Reading a Binding Site Around One Arginine

Let me begin with an arginine. It sits at the end of a helix on the target, with leucine on one side and phenylalanine and two prolines on the other, so a binder arriving here meets a positive charge set in a greasy neighborhood. The target is a CdiI immunity protein domain-containing protein from Mixta; proteins of this family protect bacteria from toxins delivered by neighboring cells. All the structures and binding effects I describe came out of a predictive model, and none was measured at the bench.

The target chain: MSNENYPSMREFFDIIWGPTSSDSFGFSYPEMVSTYINSVGRDEYLDYIIADIDKFLKEHPENASASVAFDALFSLPGFSLRFPPTLTVFLTWLSSYLKELAQQ

The starting binder, a 78-residue minibinder: QLKRLSNKLLDKIIDLFEEAVDEFREMGGDDDEDADEVEDKFLEKIEDASDEDDEEIDDEYYEYFKDNLREKLEVLMQ

Modelled complex:
């Protein structure tokens, strides 16, 4: 489907931070990520998420346009505001953190 | 990394952000004085939401939301 860009990134964000997500994954962004990843135990799954994030960042190198694209991807106005200090800095950190988790 | 805010509080803040943008549009905002007024109200409402939920918001978050709101309002001034 041509409008299924970044499907693994979409699923990852929907589960942890989407409208139906619970607050039970933790109190910090690293804790929330590691709690979820430990619960699903998916090696190849991590690779797909990382690839989608890296592709998104490559296609949207400037934060303003990335934020617009991100909010549109989820159909959630203001969703990118949940991820300080900017969406692109957050996604860069997240990609690195997931790579780190994949090596554990 | 800033400590994550609860989903409940974040939902309120994002709603307040959108209300602030709408208020600026409805008043016909076109200068920094109008933007300052809208921003001040927005930050006050965030503090009220923080008090209501008994969840403290770090000062860095106030700056973050304020700066994002100003950027949005400046686009509307054009």
């Amino acid at each position: 489907m041509s409008n299924e860009n970044y499907p693994s990134m979409r699923e990852f964000f929907d589960i942890i931070w989407g409208p139906t997500s619970s607050d039970s994954f933790g109190f910090s962004y690293p804790e929330m990520v590691s709690t979820y990843i430990n619960s699903v135990g998916r090696d190849e799954y991590l690779d797909y998420i990382i690839a989608d994030i890296d592709k998104f960042l490559k296609e949207h190198p400037e934060n303003a346009s990335a934020s617009v694209a991100f909010d549109a991807l989820f159909s959630l106005p203001g969703f990118s505001l949940r991820f300080p200090p900017t969406l692109t800095v957050f996604l860069t950190w997240l990609s690195s953190y997931l790579k780190e988790l994949a090596q554990q | 990394q800033l400590k994550r805010l609860s989903n409940k509080l974040l939902d309120k803040i994002i709603d307040l952000f959108e209300e602030a943008v709408d208020e600026f549009r409805e008043m016909g905002g076109d200068d920094d004085e109008d933007a300052d007024e809208v921003e001040d109200k927005f930050l006050e409402k965030i503090e009220d939401a923080s008090d209501e939920d008994d969840e403290e918001i770090d000062d860095e978050y106030y700056e973050y939301f304020k700066d994002n709101l100003r950027e949005k309002l400046e686009v509307l001034m054009q």

The arginine was the target's Arg82. In the starting model, three residues on the binder's first helix met it: Leu10 and Ile14 through nonpolar contact, and Asp11 through a salt bridge. Further along that helix, Phe17 covered the target's Leu81. From the binder's third helix, Tyr64 lay over Leu81, Pro84 and Pro85. Near the binder's start, Leu2 touched Pro84, while Arg4 paired with Asp23 and lay against Tyr29 and Met32. That was our first incumbent.

The first round took the mutation p.Asp11Ser, at the residue holding the salt bridge to Arg82. So, the p.Asp11Ser variant versus the incumbent: it was predicted to bind more weakly, and the incumbent stayed. The model gave no reliable placement for the serine, so its contacts can't be read. A likely reason is that serine is short and uncharged, and cannot replace the salt bridge.

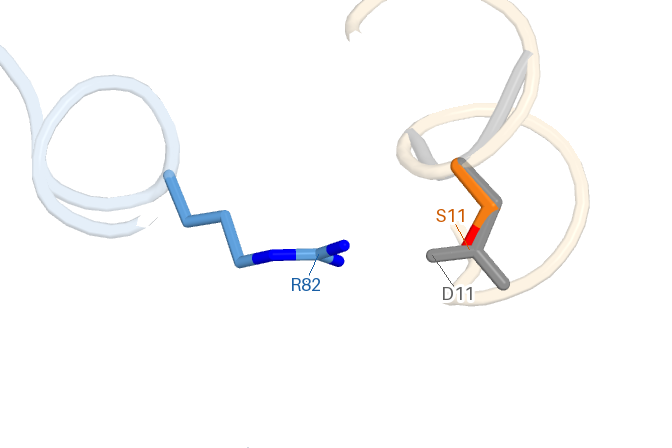
Close-up of p.Asp11Ser laid onto the earlier design's pose, with the old side chain in gray, the new one in orange and the target's Arg82 in blue. Dashes in these pictures mark polar contacts in a single prediction; the text goes by what most predictions agree on, which may be fewer bonds.

Next came p.Phe65Val, on the binder's third helix, where the phenylalanine made only slight contact with the target's Leu81. The p.Phe65Val variant showed essentially unchanged predicted binding to the target, and was not carried forward. Valine rested against Leu81 more steadily, while neighboring Tyr64 exchanged its contact with Pro84 for one with Asn63. Presumably either nonpolar side chain can serve beside a leucine.

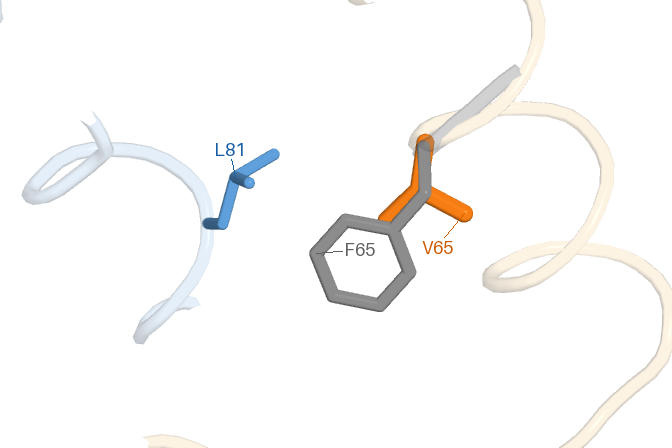
Close-up of p.Phe65Val, with the old binder laid onto the new pose and the target's Leu81 drawn.

The following round was p.Phe17Lys, replacing the ring that covered the target's Leu81. It is binding to the target that was assessed for the p.Phe17Lys variant; by prediction, it bound less strongly than the incumbent, which we kept. The lysine had no trustworthy position in the model. I would infer that a positive charge is a poor substitute for an aromatic ring against leucine.

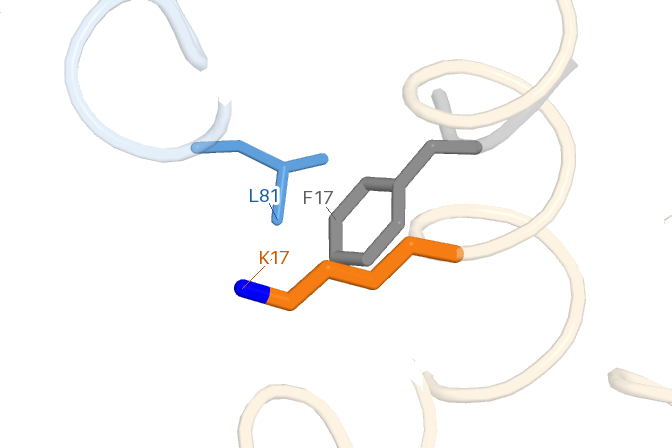
Close-up of p.Phe17Lys, with the target's Leu81 drawn.

Then p.Leu10Arg. The old leucine lay against the target's Arg82. Relative to the incumbent, p.Leu10Arg was predicted to make the interaction with the target far weaker, so the leucine remained. Again the new side chain could not be placed with confidence. The probable problem is plain: two positive charges repel.

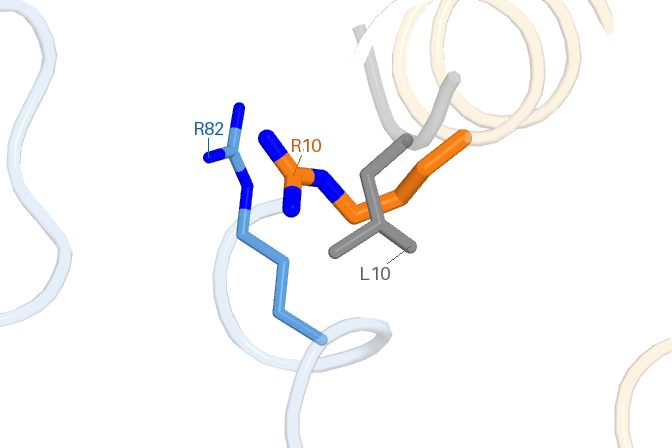
Close-up of p.Leu10Arg, with the target's Arg82 drawn.

Now a paired round: p.Arg4Met + p.Asp58Thr. Arg4 had its salt bridge with the target's Asp23 and its contacts with Tyr29 and Met32; Asp58, in a binder loop, had no steady contact with the target. Upon p.Arg4Met + p.Asp58Thr, the complex with the target was predicted to form more readily, and this double mutant became the incumbent. Met4 gave up the salt bridge, kept Tyr29 and Met32, and added Ser28. A flexible nonpolar chain may suit that surface better than a charged one, but the two mutations were never separated, so neither can claim the gain.

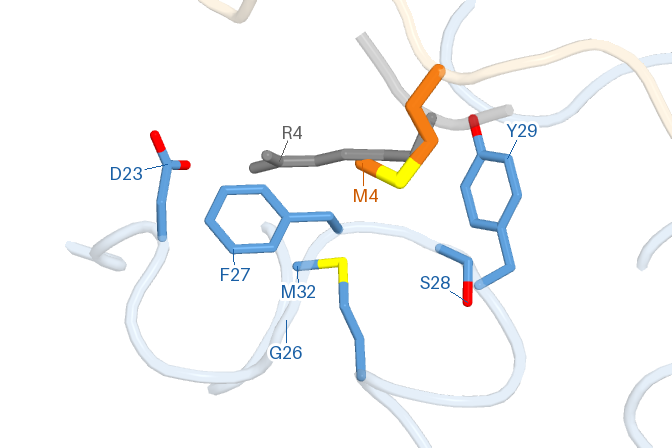
Close-up of p.Arg4Met, with the target's Asp23, Gly26, Phe27, Ser28, Tyr29 and Met32 drawn.

We returned to the salt bridge with p.Asp11Gln, again at the binder residue paired with Arg82. The binder with p.Asp11Gln was expected to bind the target less avidly than the incumbent, so Asp11 stayed. Glutamine did reach Arg82 through a hydrogen bond. It carries no negative charge, though, which probably explains why that contact was not enough.

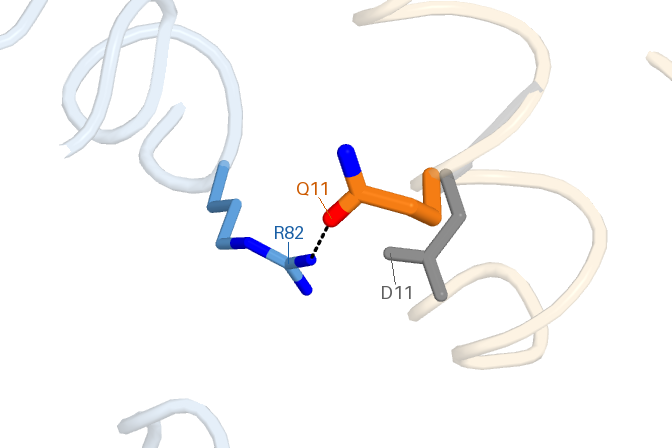
Close-up of p.Asp11Gln, with the target's Arg82 drawn.

The next pair was p.Met4Ile + p.Glu71Arg. Met4 touched the target's Ser28, Tyr29 and Met32, and Glu71, on the third helix, lay near Ala64. So, the p.Met4Ile + p.Glu71Arg variant versus the incumbent: it was predicted to bind more weakly, and it was dropped. The whole pose shifted. Ile4 kept Tyr29 but now met Phe90, Arg71 found no lasting partner, and Leu2 left Pro84 for Phe90 and Trp93. With so much moving at once, the contacts don't tell us which mutation did the harm.

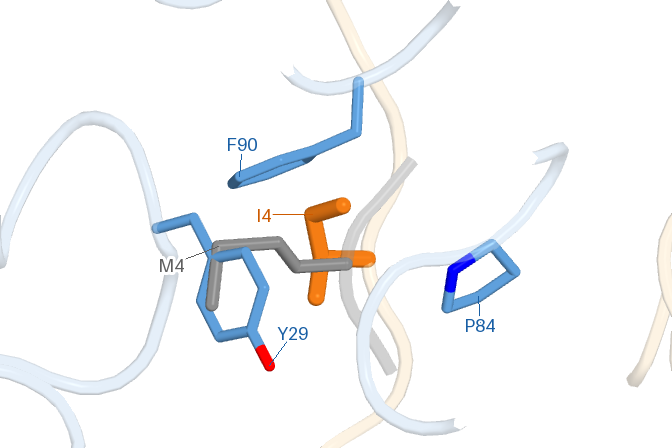
Close-up of p.Met4Ile, with the old binder laid onto the new pose and the target's Tyr29, Pro84 and Phe90 drawn.

Another pair followed on the first helix: p.Leu10Phe + p.Phe17Asp, at the residues touching the target's Arg82 and Leu81 respectively. The p.Leu10Phe + p.Phe17Asp variant showed greatly reduced predicted binding to the target, leaving the incumbent in place. Neither new side chain settled into a dependable position. A charged aspartate facing Leu81 is a plausible culprit, but the bulkier Phe10 cannot be cleared.

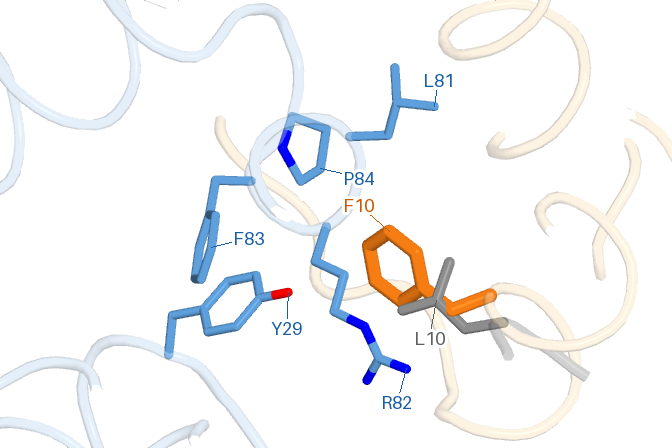
Close-up of p.Leu10Phe, with the target's Tyr29, Leu81, Arg82, Phe83 and Pro84 drawn.

On the third helix we then had p.Val75Leu, at a residue with no steady target contact. It is binding to the target that was assessed for the p.Val75Leu variant; it was predicted to bind about as strongly as the incumbent, and valine was kept. Leucine managed only a glancing touch on the target's Val68. One nonpolar side chain had replaced another, which fits so small an effect.

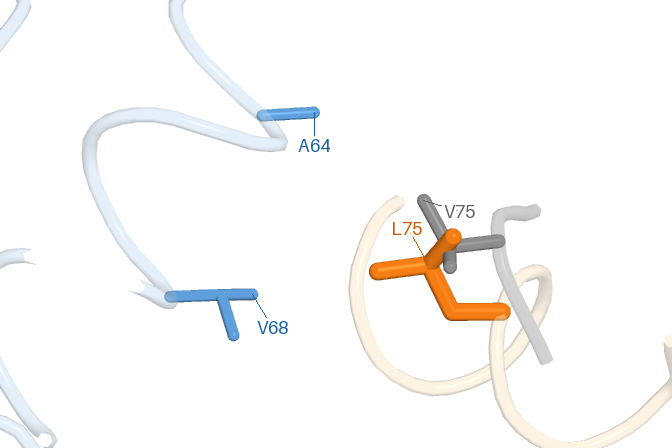
Close-up of p.Val75Leu, with the target's Ala64 and Val68 drawn.

Back at the binder's start, the round was p.Leu2Val + p.Met4Gln. Leu2 touched Pro84; Met4 covered Ser28, Tyr29 and Met32. Relative to the incumbent, p.Leu2Val + p.Met4Gln was predicted to make the interaction with the target weaker, and neither mutation was retained. Val2 made only faint contact with Tyr29 and Pro84. Gln4 lost Ser28 but gained a hydrogen bond to Trp17. Less nonpolar surface at both positions may be the reason, though their shares are unknown.

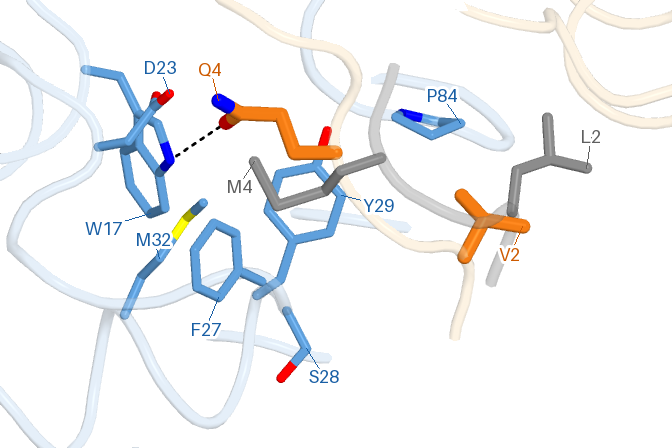
Close-up of p.Met4Gln + p.Leu2Val, with the target's Trp17, Asp23, Phe27, Ser28, Tyr29, Met32 and Pro84 drawn.

Position 10 came up again, this time as p.Leu10Gln, with the leucine still lying against Arg82. Upon p.Leu10Gln, the complex with the target was predicted to form less readily, so leucine held its place. Glutamine also lay against Arg82, so the listed contact survived. The likely cost is polarity where a nonpolar chain had been.

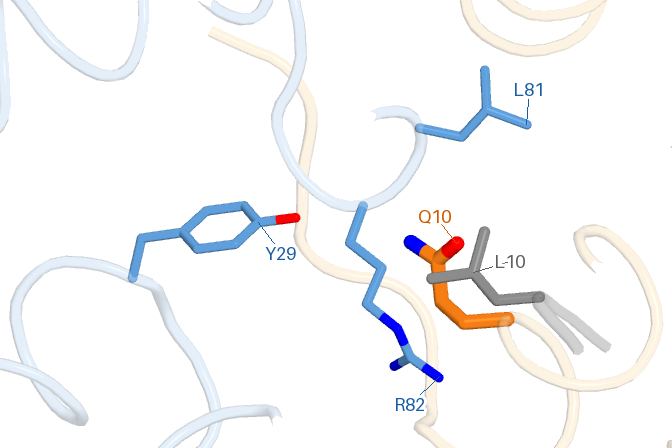
Close-up of p.Leu10Gln, with the target's Tyr29, Leu81 and Arg82 drawn.

The same leucine, with the same contact to Arg82, was then replaced in p.Leu10Met. The binder with p.Leu10Met was expected to bind the target more avidly than the incumbent, and it took over that role. Met10 still covered Arg82, and Met4 additionally reached Phe27. Methionine is nonpolar like leucine but unbranched and more flexible, which may let it settle better along the arginine.

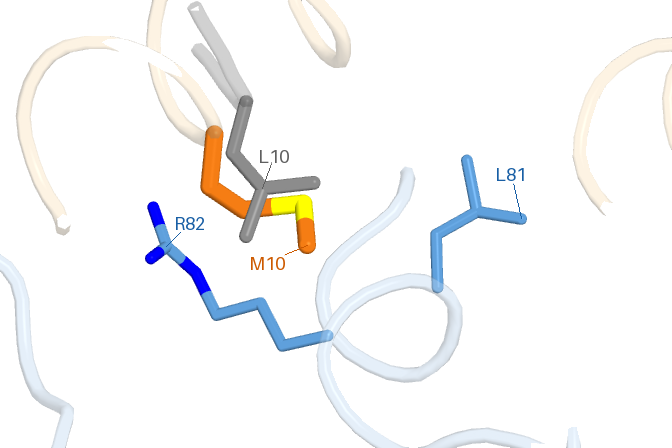
Close-up of p.Leu10Met, with the target's Leu81 and Arg82 drawn.

Next, p.Gln1Tyr + p.Asn7Tyr. Gln1 had no steady contact with the target, while Asn7 held a hydrogen bond to Asp23. So, the p.Gln1Tyr + p.Asn7Tyr variant versus the incumbent: the prediction was weaker binding, and the incumbent stood. Tyr1 still touched nothing steadily. Tyr7, however, lay against Trp17, Ser21, Ser22, Asp23 and Met32, and its side chain bonded to the backbone of Ile16 and Ser22. That is a richer set of contacts with a poorer result, and the contacts don't explain it.

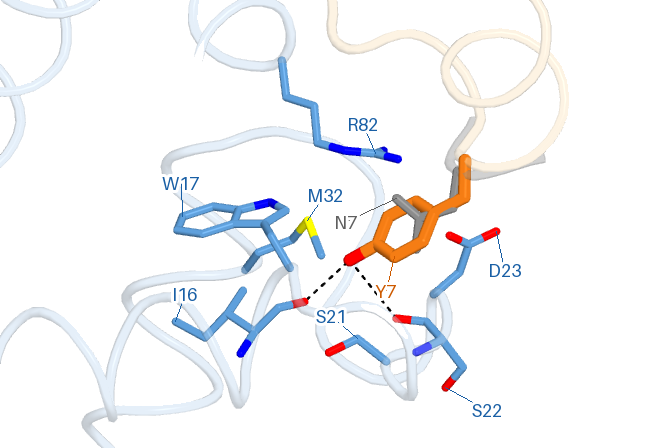
Close-up of p.Asn7Tyr, with the target's Ile16, Trp17, Ser21, Ser22, Asp23, Met32 and Arg82 drawn.

The round after that was p.Glu39Val + p.Lys72Tyr, on the second and third helices. Neither old residue had a steady contact with the target. The p.Glu39Val + p.Lys72Tyr variant showed greatly improved predicted binding to the target, and became the incumbent. Val39 still touched nothing on the target. Tyr72 lay against Ser67, Val68 and Asp71, with a hydrogen bond to Asp71; elsewhere, Phe17 gained Pro77 and Gly78, and Asn7 bonded to Arg82. Tyrosine offers both a ring and a hydroxyl, which suits this mixed patch, but the pair arrived together and the credit stays shared.

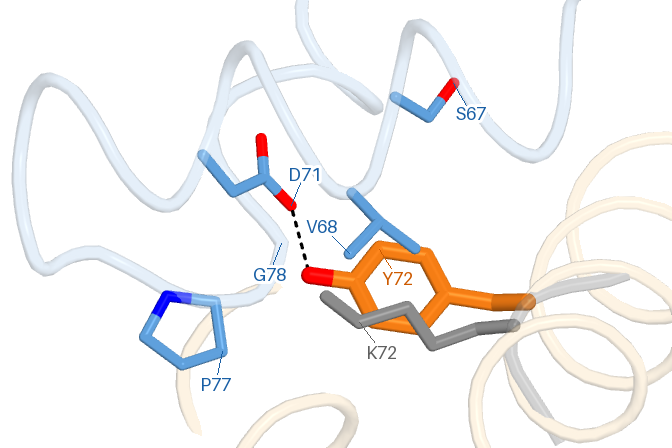
Close-up of p.Lys72Tyr, with the old binder laid onto the new pose and the target's Ser67, Val68, Asp71, Pro77 and Gly78 drawn.

Then p.Ile14Asp + p.Phe17Trp. Ile14 touched Gly78 and Arg82, and Phe17 covered Pro77, Gly78 and Leu81. It is binding to the target that was assessed for the p.Ile14Asp + p.Phe17Trp variant; it was predicted to bind far less strongly than the incumbent, which we kept. Trp17 preserved all three of the phenylalanine's contacts, and Asp14 even formed a salt bridge with Arg82. The loss of nonpolar surface at 14 may matter, but the larger tryptophan could also be at fault.

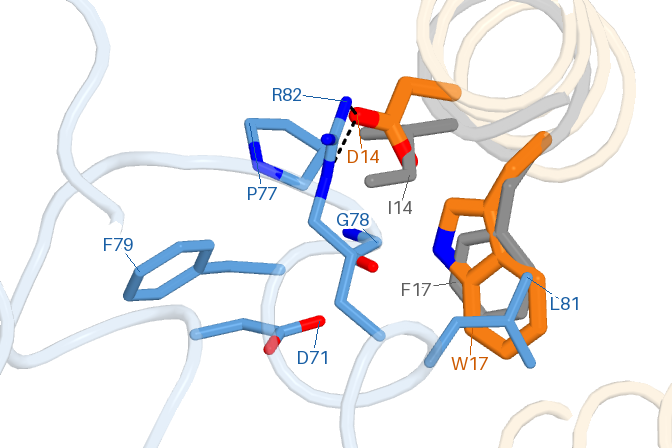
Close-up of p.Phe17Trp + p.Ile14Asp, with the target's Asp71, Pro77, Gly78, Phe79, Leu81 and Arg82 drawn.

We moved on to p.Leu2Met + p.Glu18Ala. Leu2 rested on Pro84, and Glu18 on Pro77. Relative to the incumbent, p.Leu2Met + p.Glu18Ala was predicted to make the interaction with the target neither stronger nor weaker, to any clear degree, and was not adopted. Both new residues kept their predecessors' proline contacts, which fits the flat result.

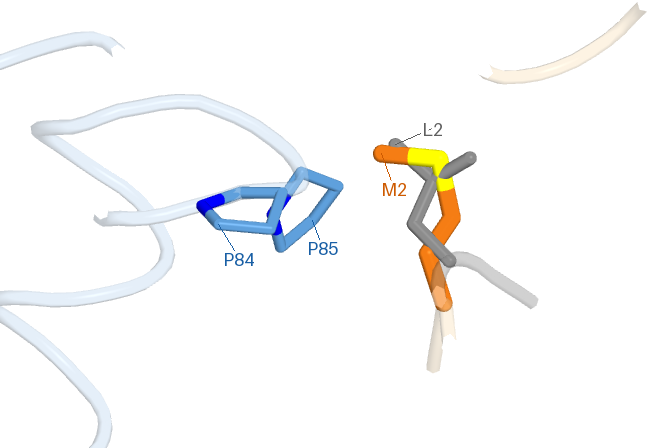
Close-up of p.Leu2Met, with the target's Pro84 and Pro85 drawn.

And then p.Tyr72Leu, at the tyrosine that met Ser67, Val68 and Asp71. Upon p.Tyr72Leu, the complex with the target was predicted to form far less readily, so the tyrosine stayed. Leucine made no steady contact there, Phe17 lost Pro77 and Gly78, and Asn7 lost Arg82. Leucine has neither ring nor hydroxyl, a reasonable explanation. Since Val39 was present throughout, this round shows that the design relied on Tyr72 itself, though not what Val39 contributes.

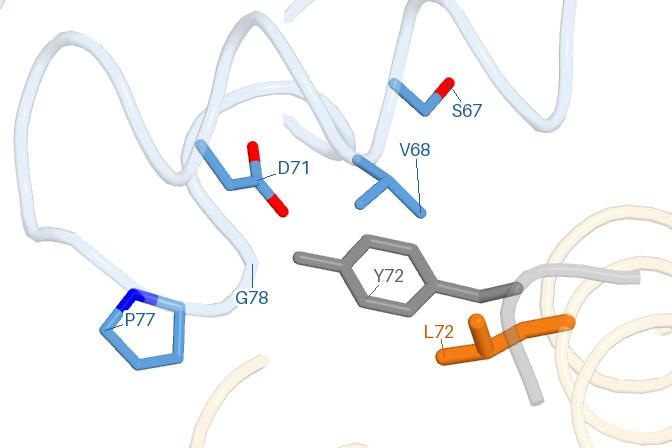
Close-up of p.Tyr72Leu, with the target's Ser67, Val68, Asp71, Pro77 and Gly78 drawn.

That left the incumbent from the p.Glu39Val + p.Lys72Tyr round as the best design overall, predicted to bind far better than the start. It carries p.Arg4Met + p.Leu10Met + p.Glu39Val + p.Asp58Thr + p.Lys72Tyr.

The final binder: QLKMLSNKLMDKIIDLFEEAVDEFREMGGDDDEDADEVVDKFLEKIEDASDEDDEEITDEYYEYFKDNLREYLEVLMQ

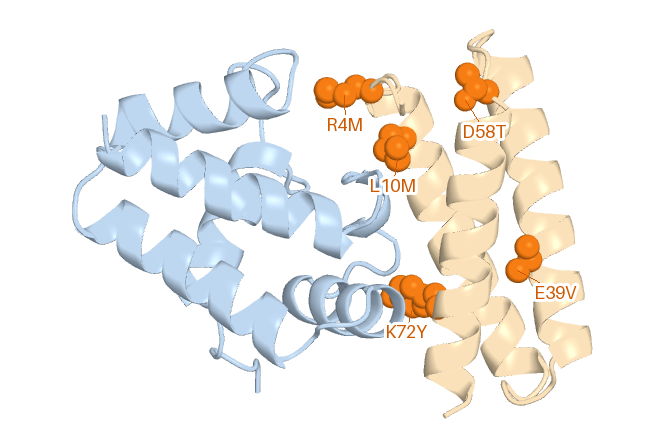
The whole final complex, with the target in pale blue, the binder in pale orange, and the side chains that differ from the start as orange spheres.

So what does this target want from a binder? For Arg82, the predictions favor an aspartate at binder position 11, since both neutral replacements weakened binding, and a flexible nonpolar residue at 10: methionine over leucine, with glutamine worse and arginine much worse. Around Leu81, Pro77 and Gly78, they favor phenylalanine at 17 and advise against lysine; aspartate and tryptophan there failed only in company. Isoleucine at 14 belongs to the same nonpolar face, with its aspartate replacement likewise untested alone.

Beside Ser67, Val68 and Asp71, they favor tyrosine at 72, and leucine is no substitute. Near Tyr29 and Met32, methionine at 4 looks best, though every change there came with another. Leucine or methionine at 2 seems to serve Pro84 equally well, and positions 65 and 75 tolerated a swap between nonpolar residues. Above all, avoid placing positive charge against Arg82, and don't judge a mutation by its number of contacts: Tyr7 gained several, and its variant was still predicted to bind more weakly.